# Nanobody substitutions against a DUF2116 zinc-ribbon protein

The target was a DUF2116 family Zn-ribbon domain-containing protein from a Flavobacteriales bacterium, possibly one domain of a longer protein. Its site included Tyr65 and Asp66 in a helix, an acidic loop carrying Asp70 and Glu71, and strands and loops around Gln93 to Ser96 and Leu118 to Pro123. All structures and binding outcomes here were computed, and none was measured.

Target sequence: MEIVYNEIQQCKECGDRLRGRADKRYCHDACRSAFNNRKNKALLDPIKSINMALSRNRKILKEVYDLVGDENSVNVRKLIIKGFLFDYYTHIQDASDGKKYKYCYDFGYVESSNGEYLISKYPVTYL

Starting nanobody: QVQLVESGGGLVQPGRSLRLSCAASGYDFSEFRMAWYRQAPGKQRELVASISTSGSTKYADSVKGRFTISRDNGKNTVYLQMNSLKPEDTAVYYCNVFLGPYWGQGTQVTVSS

Co-folded model of the target and the binder:
Amino acid sequence: MEIVYNEIQQCKECGDRLRGRADKRYCHDACRSAFNNRKNKALLDPIKSINMALSRNRKILKEVYDLVGDENSVNVRKLIIKGFLFDYYTHIQDASDGKKYKYCYDFGYVESSNGEYLISKYPVTYL
Amino acid sequence: QVQLVESGGGLVQPGRSLRLSCAASGYDFSEFRMAWYRQAPGKQRELVASISTSGSTKYADSVKGRFTISRDNGKNTVYLQMNSLKPEDTAVYYCNVFLGPYWGQGTQVTVSS
Repeated sequence: MEIVYNEIQQCKECGDRLRGRADKRYCHDACRSAFNNRKNKALLDPIKSINMALSRNRKILKEVYDLVGDENSVNVRKLIIKGFLFDYYTHIQDASDGKKYKYCYDFGYVESSNGEYLISKYPVTYL
Repeated sequence: QVQLVESGGGLVQPGRSLRLSCAASGYDFSEFRMAWYRQAPGKQRELVASISTSGSTKYADSVKGRFTISRDNGKNTVYLQMNSLKPEDTAVYYCNVFLGPYWGQGTQVTVSS
């Protein structure tokens, strides 16, 4: 008996095990339609869309922050390549270096010179 | 909220030592880079030293070799050991989360003969 694991053997909408073609992703046309309708509705919901952008931005800032360490400076291309959305942030905070950092939750960014960004981390306290 | 209380300052003669302490609370201390700053009369506040979450340190040129920053994550405390003090080190010393916007009262260090 040859056992082959295939991650596409569950319906993307309901999670039931699929029978038939290896490329099958939905058990019924109704499940495919429901999945696509729910996905399209989420993309049109401005609250969910903005929350996704903020969450993605925070993840990107954390990844870059961990890579640059004590240098805390990065070329803007590093952010652009990762898909960073510069206009989506939660708040602005003055910093001790005299700059105004835009924050996605606990990670911040600011342009320090043409094409260079500084990345910061500051505690989010409960309000 | 972030709370920072500096202590250990005083009046000392040139060449002597002081050890500053900073008690931090209100946040997950071990997850943040910490720093000491100082402000001399009539001057802007300047970064003196910083210490990362992993213990990596950086110093202003004016204090390299004389000052040592350290941290104790178990006590939520940052230290500044200041050796070979000079009159130019006279200032109010503040600790903070690195790049943090809010300041405590600080602790006065005066180096005078």

Numbering is sequential along each chain, not by an antibody scheme. Each trial altered the best design so far, called the parent.

## Trial 1: Arg33 to Lys, Leu99 to Asn

Changing Arg33 to Lys in CDR1 and Leu99 to Asn in CDR3 was predicted to be advantageous, and this became the parent. Lys33 traded a hydrogen bond to the backbone of target Asp70 for salt bridges with Asp70 and Glu71. Asn99 kept leucine's backbone pairing with target Ser96 and added hydrogen bonds to Ser96, Asp97 and Tyr101. Either polar match could have outweighed the bonds that binder Ser56 and Lys58 lost to Asp70.

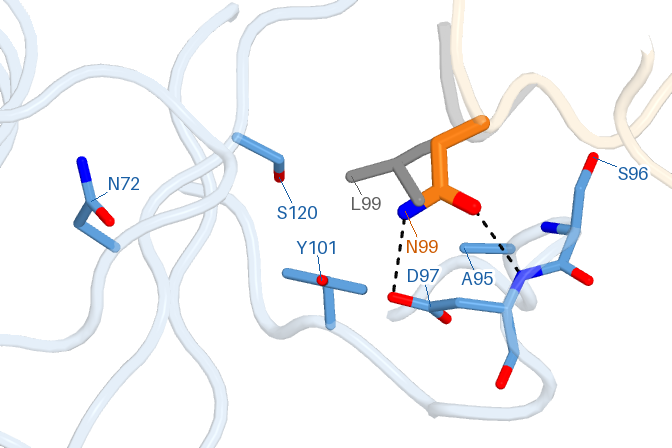
Leu99 to Asn near target Ser96, Asp97 and Tyr101, with the old side chain gray, the new one orange and target residues blue. Only one of the repeated predictions is pictured each time, with dashes for its possible hydrogen bonds; the description keeps to bonds found in a majority of the models.

## Trial 2: Lys33 to Arg, Ser52 to Lys, Val97 to Ile

With Lys33 to Arg, Ser52 to Lys in CDR2 and Val97 to Ile in CDR3, the nanobody was predicted to bind more tightly, and all three were kept. Arg33 gave up lysine's salt bridges for a hydrogen bond to the backbone of target Gly69, which Lys52 only grazed. Ile97 lay against target Tyr122 and Pro123 as valine had, perhaps filling the space better. Binder Asn99 now sat along target Leu118 to Ser120, so the gain could also reflect a resettled interface.

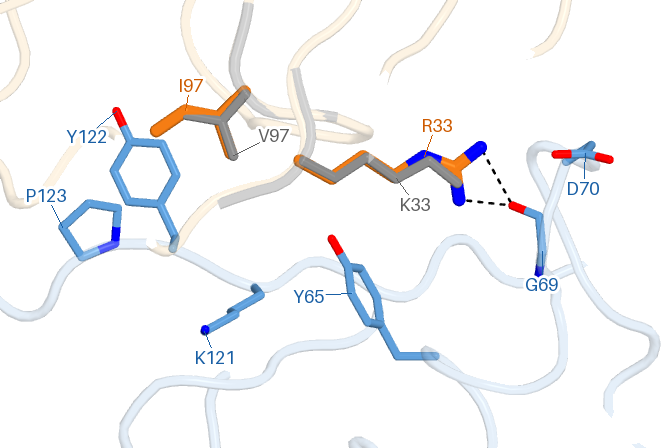
Val97 to Ile and Lys33 to Arg near target Gly69, Tyr122 and Pro123, with the old binder laid onto the new pose.

## Trial 3: Ile97 to Arg, Pro101 to Val

Ile97 to Arg and Pro101 to Val, both in CDR3, were predicted to be severely damaging, and the parent stayed. No reliable binding arrangement emerged. Ile97 had rested on target Tyr122 and Pro123, probably a poor place for a charge. Pro101 had nestled against target Ala95, Tyr101 and Tyr122, and its ring may also have braced the loop.

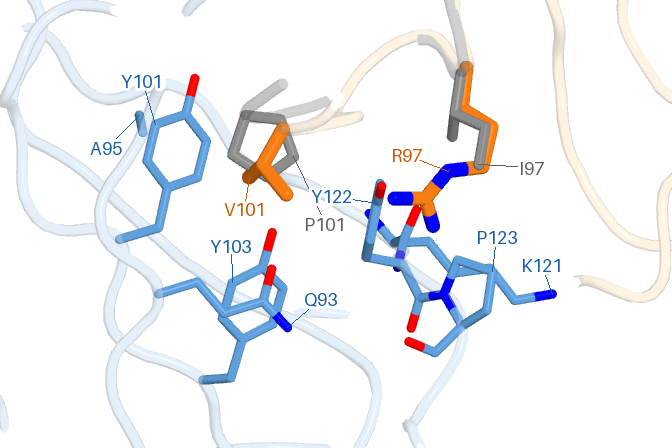
Pro101 to Val and Ile97 to Arg near target Tyr101, Tyr122 and Pro123, with the variant laid onto the earlier pose.

## Trial 4: Asn99 to Ser, Pro101 to Leu

A variant carrying Asn99 to Ser and Pro101 to Leu was predicted to bind far more weakly and was dropped. It could not be placed on the target with confidence. Asn99 had bonded to the backbones of target Asn72 and Ile119, which serine may be too short to reach, while leucine lacks proline's rigidity. Either could have been responsible.

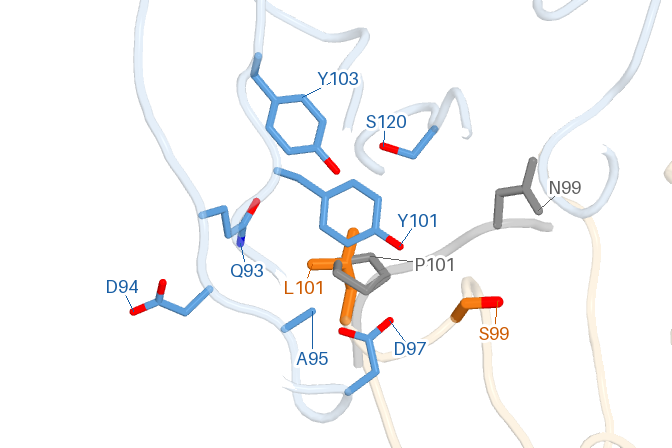
Pro101 to Leu and Asn99 to Ser near target Ala95, Tyr101 and Ser120.

## Trial 5: Tyr27 to Leu, Phe32 to Val, Tyr102 to Lys

Tyr27 to Leu and Phe32 to Val in CDR1, with Tyr102 to Lys in CDR3, were predicted to be highly damaging, leaving the parent unchanged. Leu27 still met target Pro123, but Val32 only brushed Lys121 and Pro123, where phenylalanine had covered both and Tyr122. Lys102 exchanged contacts with target Gln93, Ala95 and Tyr122 for a bond to the Asp94 backbone. Thinner packing around Tyr122 was a plausible cause.

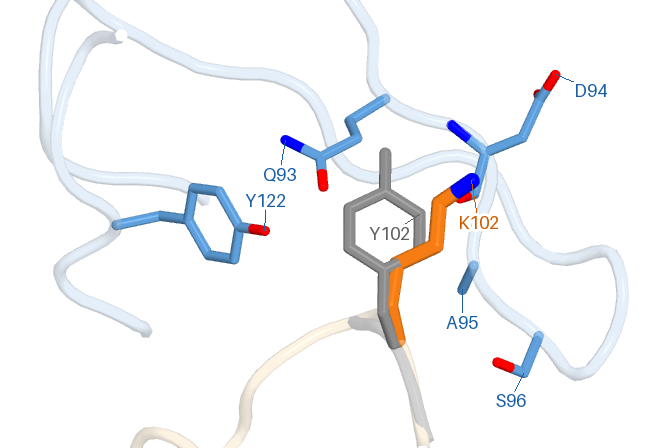
Tyr102 to Lys near target Gln93, Asp94, Ala95 and Tyr122.

## Trial 6: Tyr27 to Asp, Phe32 to Met, Gly100 to His

Much weaker binding was predicted for Tyr27 to Asp, Phe32 to Met and Gly100 to His, and none was retained. The complex had no dependable model. Both CDR1 rings had leaned on target Pro123, and their replacements were charged or flexible. In CDR3, Gly100 had skimmed target Tyr101, Ser120 and Tyr122, possibly leaving little room for histidine.

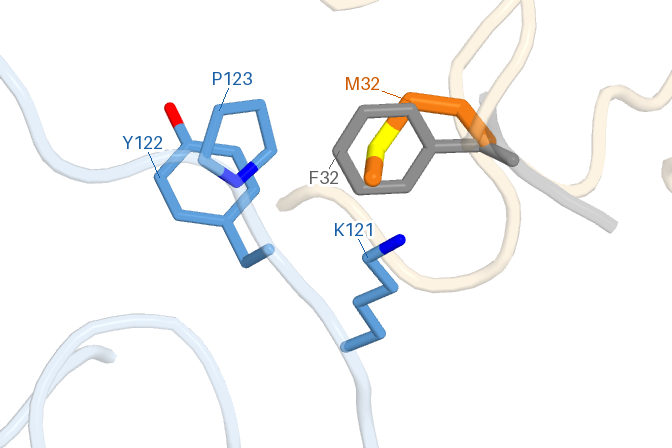
Phe32 to Met near target Lys121, Tyr122 and Pro123.

## Trial 7: Phe98 to Leu

Phe98 to Leu in CDR3 was predicted to be tolerated, with no clear gain, so the parent stood. Phenylalanine had touched target Tyr65, whereas leucine lay against Asp70. Binder Arg33 took over the Tyr65 contact and Ser50 bonded to Asp70, while bonds to the target's Gly69 and Asn72 backbones disappeared. These exchanges apparently balanced out.

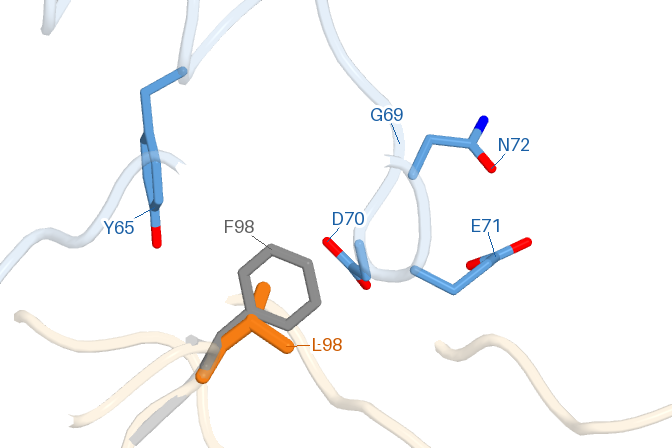
Phe98 to Leu near target Tyr65 and Asp70.

## Trial 8: Tyr27 to Phe, Phe32 to Ile, Lys52 to Arg

Together, Tyr27 to Phe, Phe32 to Ile and Lys52 to Arg were predicted to be damaging and were set aside. Phe27 preserved the contact with target Pro123, and Arg52 gained a salt bridge to Asp70 and a bond to the Asp66 backbone. Ile32, however, no longer reached target Tyr122. That loss, also seen with valine, may have outweighed the new polar contacts.

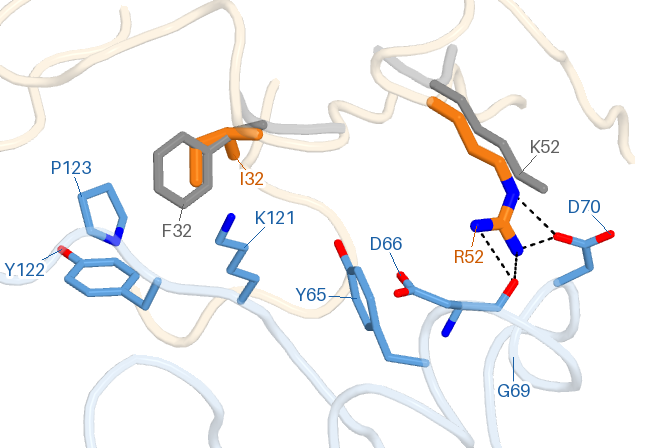
Phe32 to Ile and Lys52 to Arg near target Asp66, Asp70 and Tyr122.

## Trial 9: Asn99 to Trp

On its own, Asn99 to Trp was predicted to weaken binding greatly, so asparagine remained. The nanobody shifted, and Trp99 lay on target Ser96 and Asp97 instead of along Leu118 to Ser120. Binder Arg33 and Phe98 also lost their holds on target Gly69 and Tyr65. The bulky ring probably could not fit where the small amide had bonded to the strand.

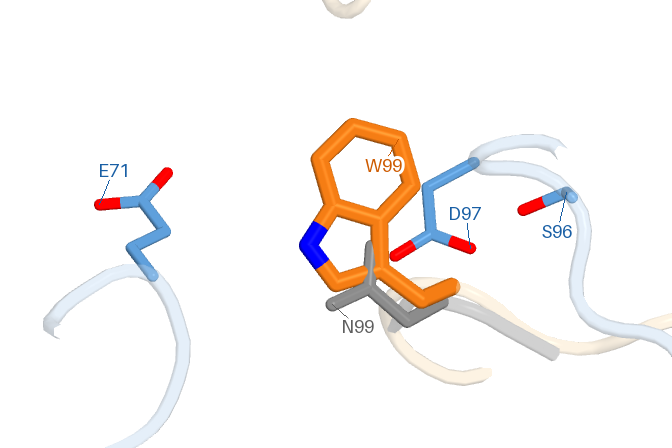
Asn99 to Trp near target Ser96 and Asp97, with the old binder laid onto the new pose.

## Trial 10: Asn99 to Ala, Pro101 to Gln, Tyr102 to Gly

Combining Asn99 to Ala, Pro101 to Gln and Tyr102 to Gly was predicted to be very damaging, and the parent was kept. The binder moved, with Ala99 leaving the target's Ile119 strand for Ser96 and Tyr101. Gln101 touched target Gln93 and Tyr122 but lacked proline's backbone pairing with Ser96, and Gly102 made no lasting contact. CDR3 seemed to have lost several anchors at once.

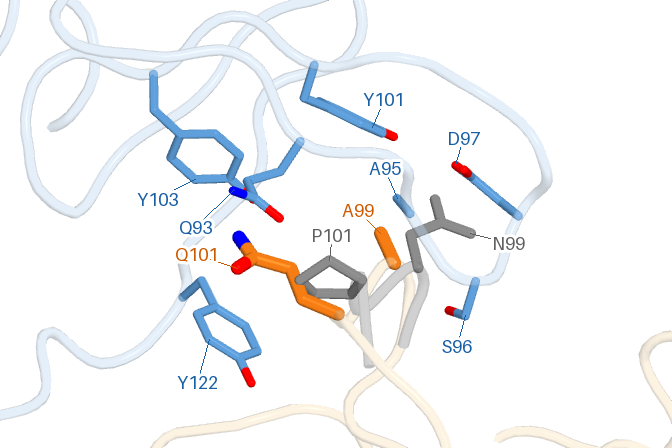
Asn99 to Ala and Pro101 to Gln near target Ser96, Tyr101 and Tyr122, with the old binder laid onto the new pose.

## Trial 11: Arg33 to Thr, Lys58 to His

After Arg33 to Thr and, in CDR2, Lys58 to His, the nanobody was predicted to bind much more weakly, and both were discarded. In a shifted complex, Thr33 bonded to target Asp70 instead of Gly69. His58 scarcely reached Glu71, where lysine had formed a salt bridge with Asp70. Removing two positive charges beside an acidic loop may have been too costly.

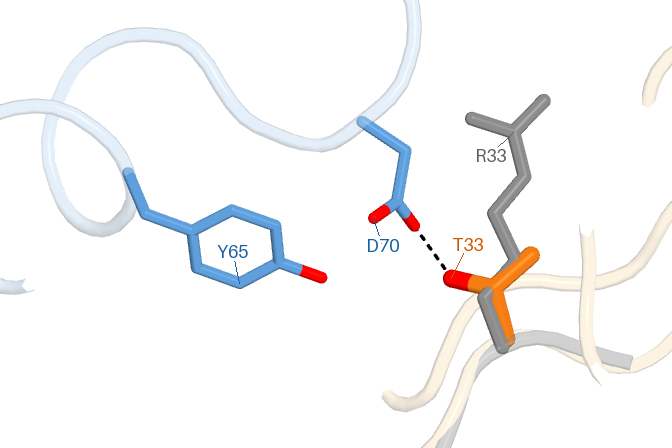
Arg33 to Thr near target Tyr65 and Asp70, with the old binder laid onto the new pose.

## Trial 12: Lys58 to Tyr, Phe98 to Leu

Lys58 to Tyr paired with Phe98 to Leu was predicted to be advantageous, giving a new parent. Tyr58 gave up the salt bridge to target Asp70 and lay against Glu71, joined by framework Leu47. Leu98 again moved from Tyr65 to Asp70, while binder Arg33 gained packing on Tyr65 and a salt bridge to Asp66. Since Leu98 alone had been neutral, the benefit probably came from Tyr58 or the pairing.

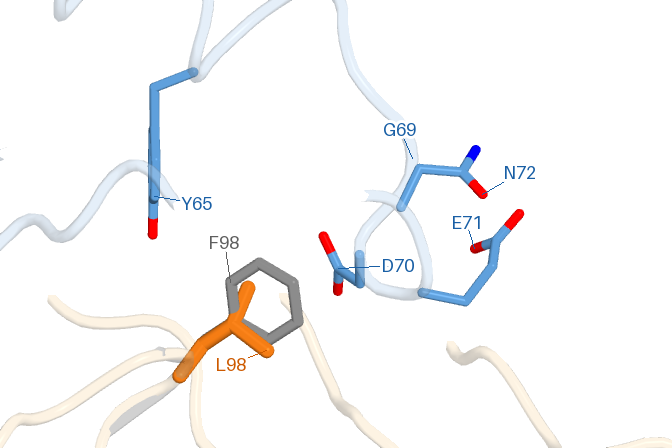
Phe98 to Leu near target Tyr65, Asp70 and Glu71.

## Trial 13: Asn99 to Thr

The single substitution Asn99 to Thr was predicted to be strongly damaging and was not carried forward. Threonine kept the contacts with target Leu118, Ile119 and Ser120 and added a hydrogen bond to Asn72. Binder Arg33 did lose a salt bridge to target Asp70, but the contacts did not readily explain so large a decline.

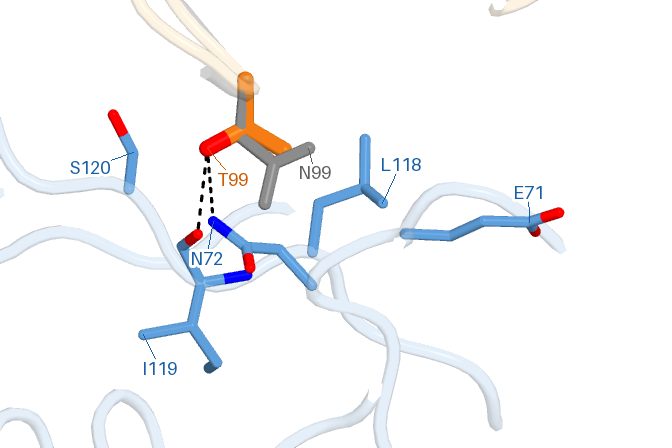
Asn99 to Thr near target Asn72, Leu118, Ile119 and Ser120.

## Trial 14: Tyr102 to Gln

Tyr102 to Gln was predicted to tighten binding, and this variant became the parent. Tyrosine had lain against target Gln93, Ala95 and Tyr122, whereas glutamine hydrogen-bonded to Ser96 and the Asp94 backbone. Binder Lys52 also gained a salt bridge to target Asp70. An amide, able to donate and accept hydrogen bonds, apparently suited this polar edge better than a ring.

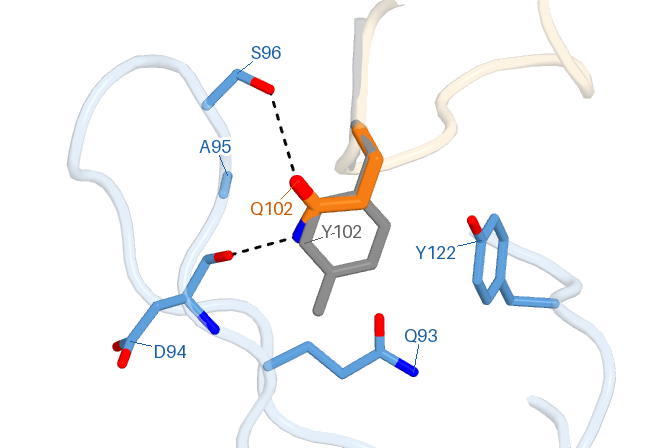
Tyr102 to Gln near target Asp94, Ala95 and Ser96.

## Trial 15: Arg33 to Ile, Tyr58 to Asn, Asn99 to Gln

Arg33 to Ile, Tyr58 to Asn and Asn99 to Gln gave a design predicted to bind far more weakly, so the parent held. The nanobody changed position. Ile33 still touched target Tyr65 but could not form salt bridges with Asp66 and Asp70, and Asn58 moved from Glu71 to Asp70. Gln99 left the Ile119 strand for target Asp97. The lost charge, smaller side chain and longer amide could each have contributed.

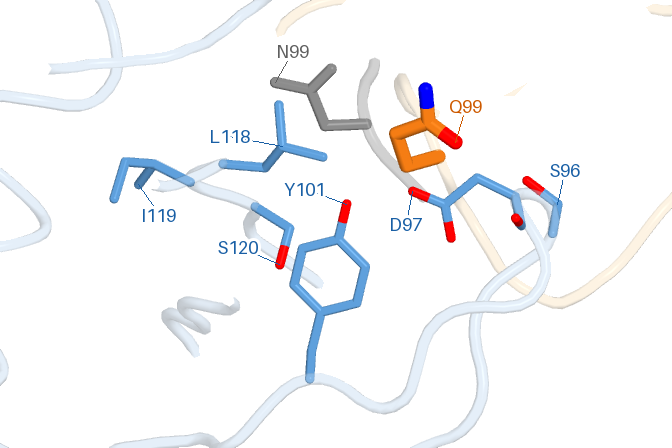
Asn99 to Gln near target Asp97, Leu118, Ile119 and Ser120.

## Trial 16: Arg33 to Tyr

Arg33 to Tyr alone was predicted to be damaging, and arginine stayed. Tyrosine kept the packing on target Tyr65, but offered only a hydrogen bond to Asp66 in place of salt bridges with Asp66 and Asp70. Binder Ser50 and Leu47 also lost contact with the acidic loop. New backbone bonds from Lys52 and Tyr58 apparently did not make up for these losses.

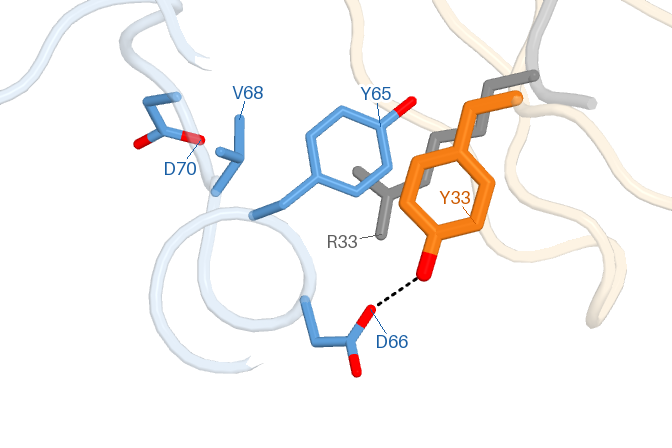
Arg33 to Tyr near target Tyr65, Asp66 and Asp70.

## The resulting design

The best design came from trial 14. It had a confidently modelled interface and was predicted to bind far more tightly than the start. It carried Ser52 to Lys, Lys58 to Tyr, Val97 to Ile, Phe98 to Leu, Leu99 to Asn and Tyr102 to Gln, with Arg33 restored.

Final nanobody: QVQLVESGGGLVQPGRSLRLSCAASGYDFSEFRMAWYRQAPGKQRELVASIKTSGSTYYADSVKGRFTISRDNGKNTVYLQMNSLKPEDTAVYYCNILNGPQWGQGTQVTVSS

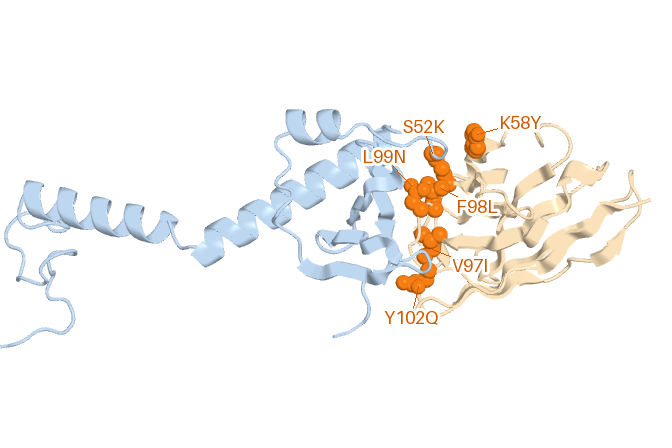
The whole final complex, with the target pale blue, the binder pale orange and side chains that differ from the start as orange spheres.

## What this target wants from a binder

Along the target's Asp66, Asp70 and Glu71, the predictions favored positive charge combined with packing: binder Arg33 and Lys52 for salt bridges, and Tyr58 and Leu98 against the loop. Around target Tyr122 and Pro123, they favored aromatic rings at binder positions 27 and 32, nonpolar Ile97, and Pro101, although these were only changed alongside other residues.

Against the target's strands, the models preferred amides: binder Asn99 along Leu118 to Ser120, and Gln102 by Asp94 and Ser96. Position 99 looked especially demanding, since threonine and tryptophan each caused a large predicted loss alone. The predictions also argued against neutral replacements for Arg33 and, less directly, against smaller side chains at 32, a charge at 97 or the loss of proline at 101.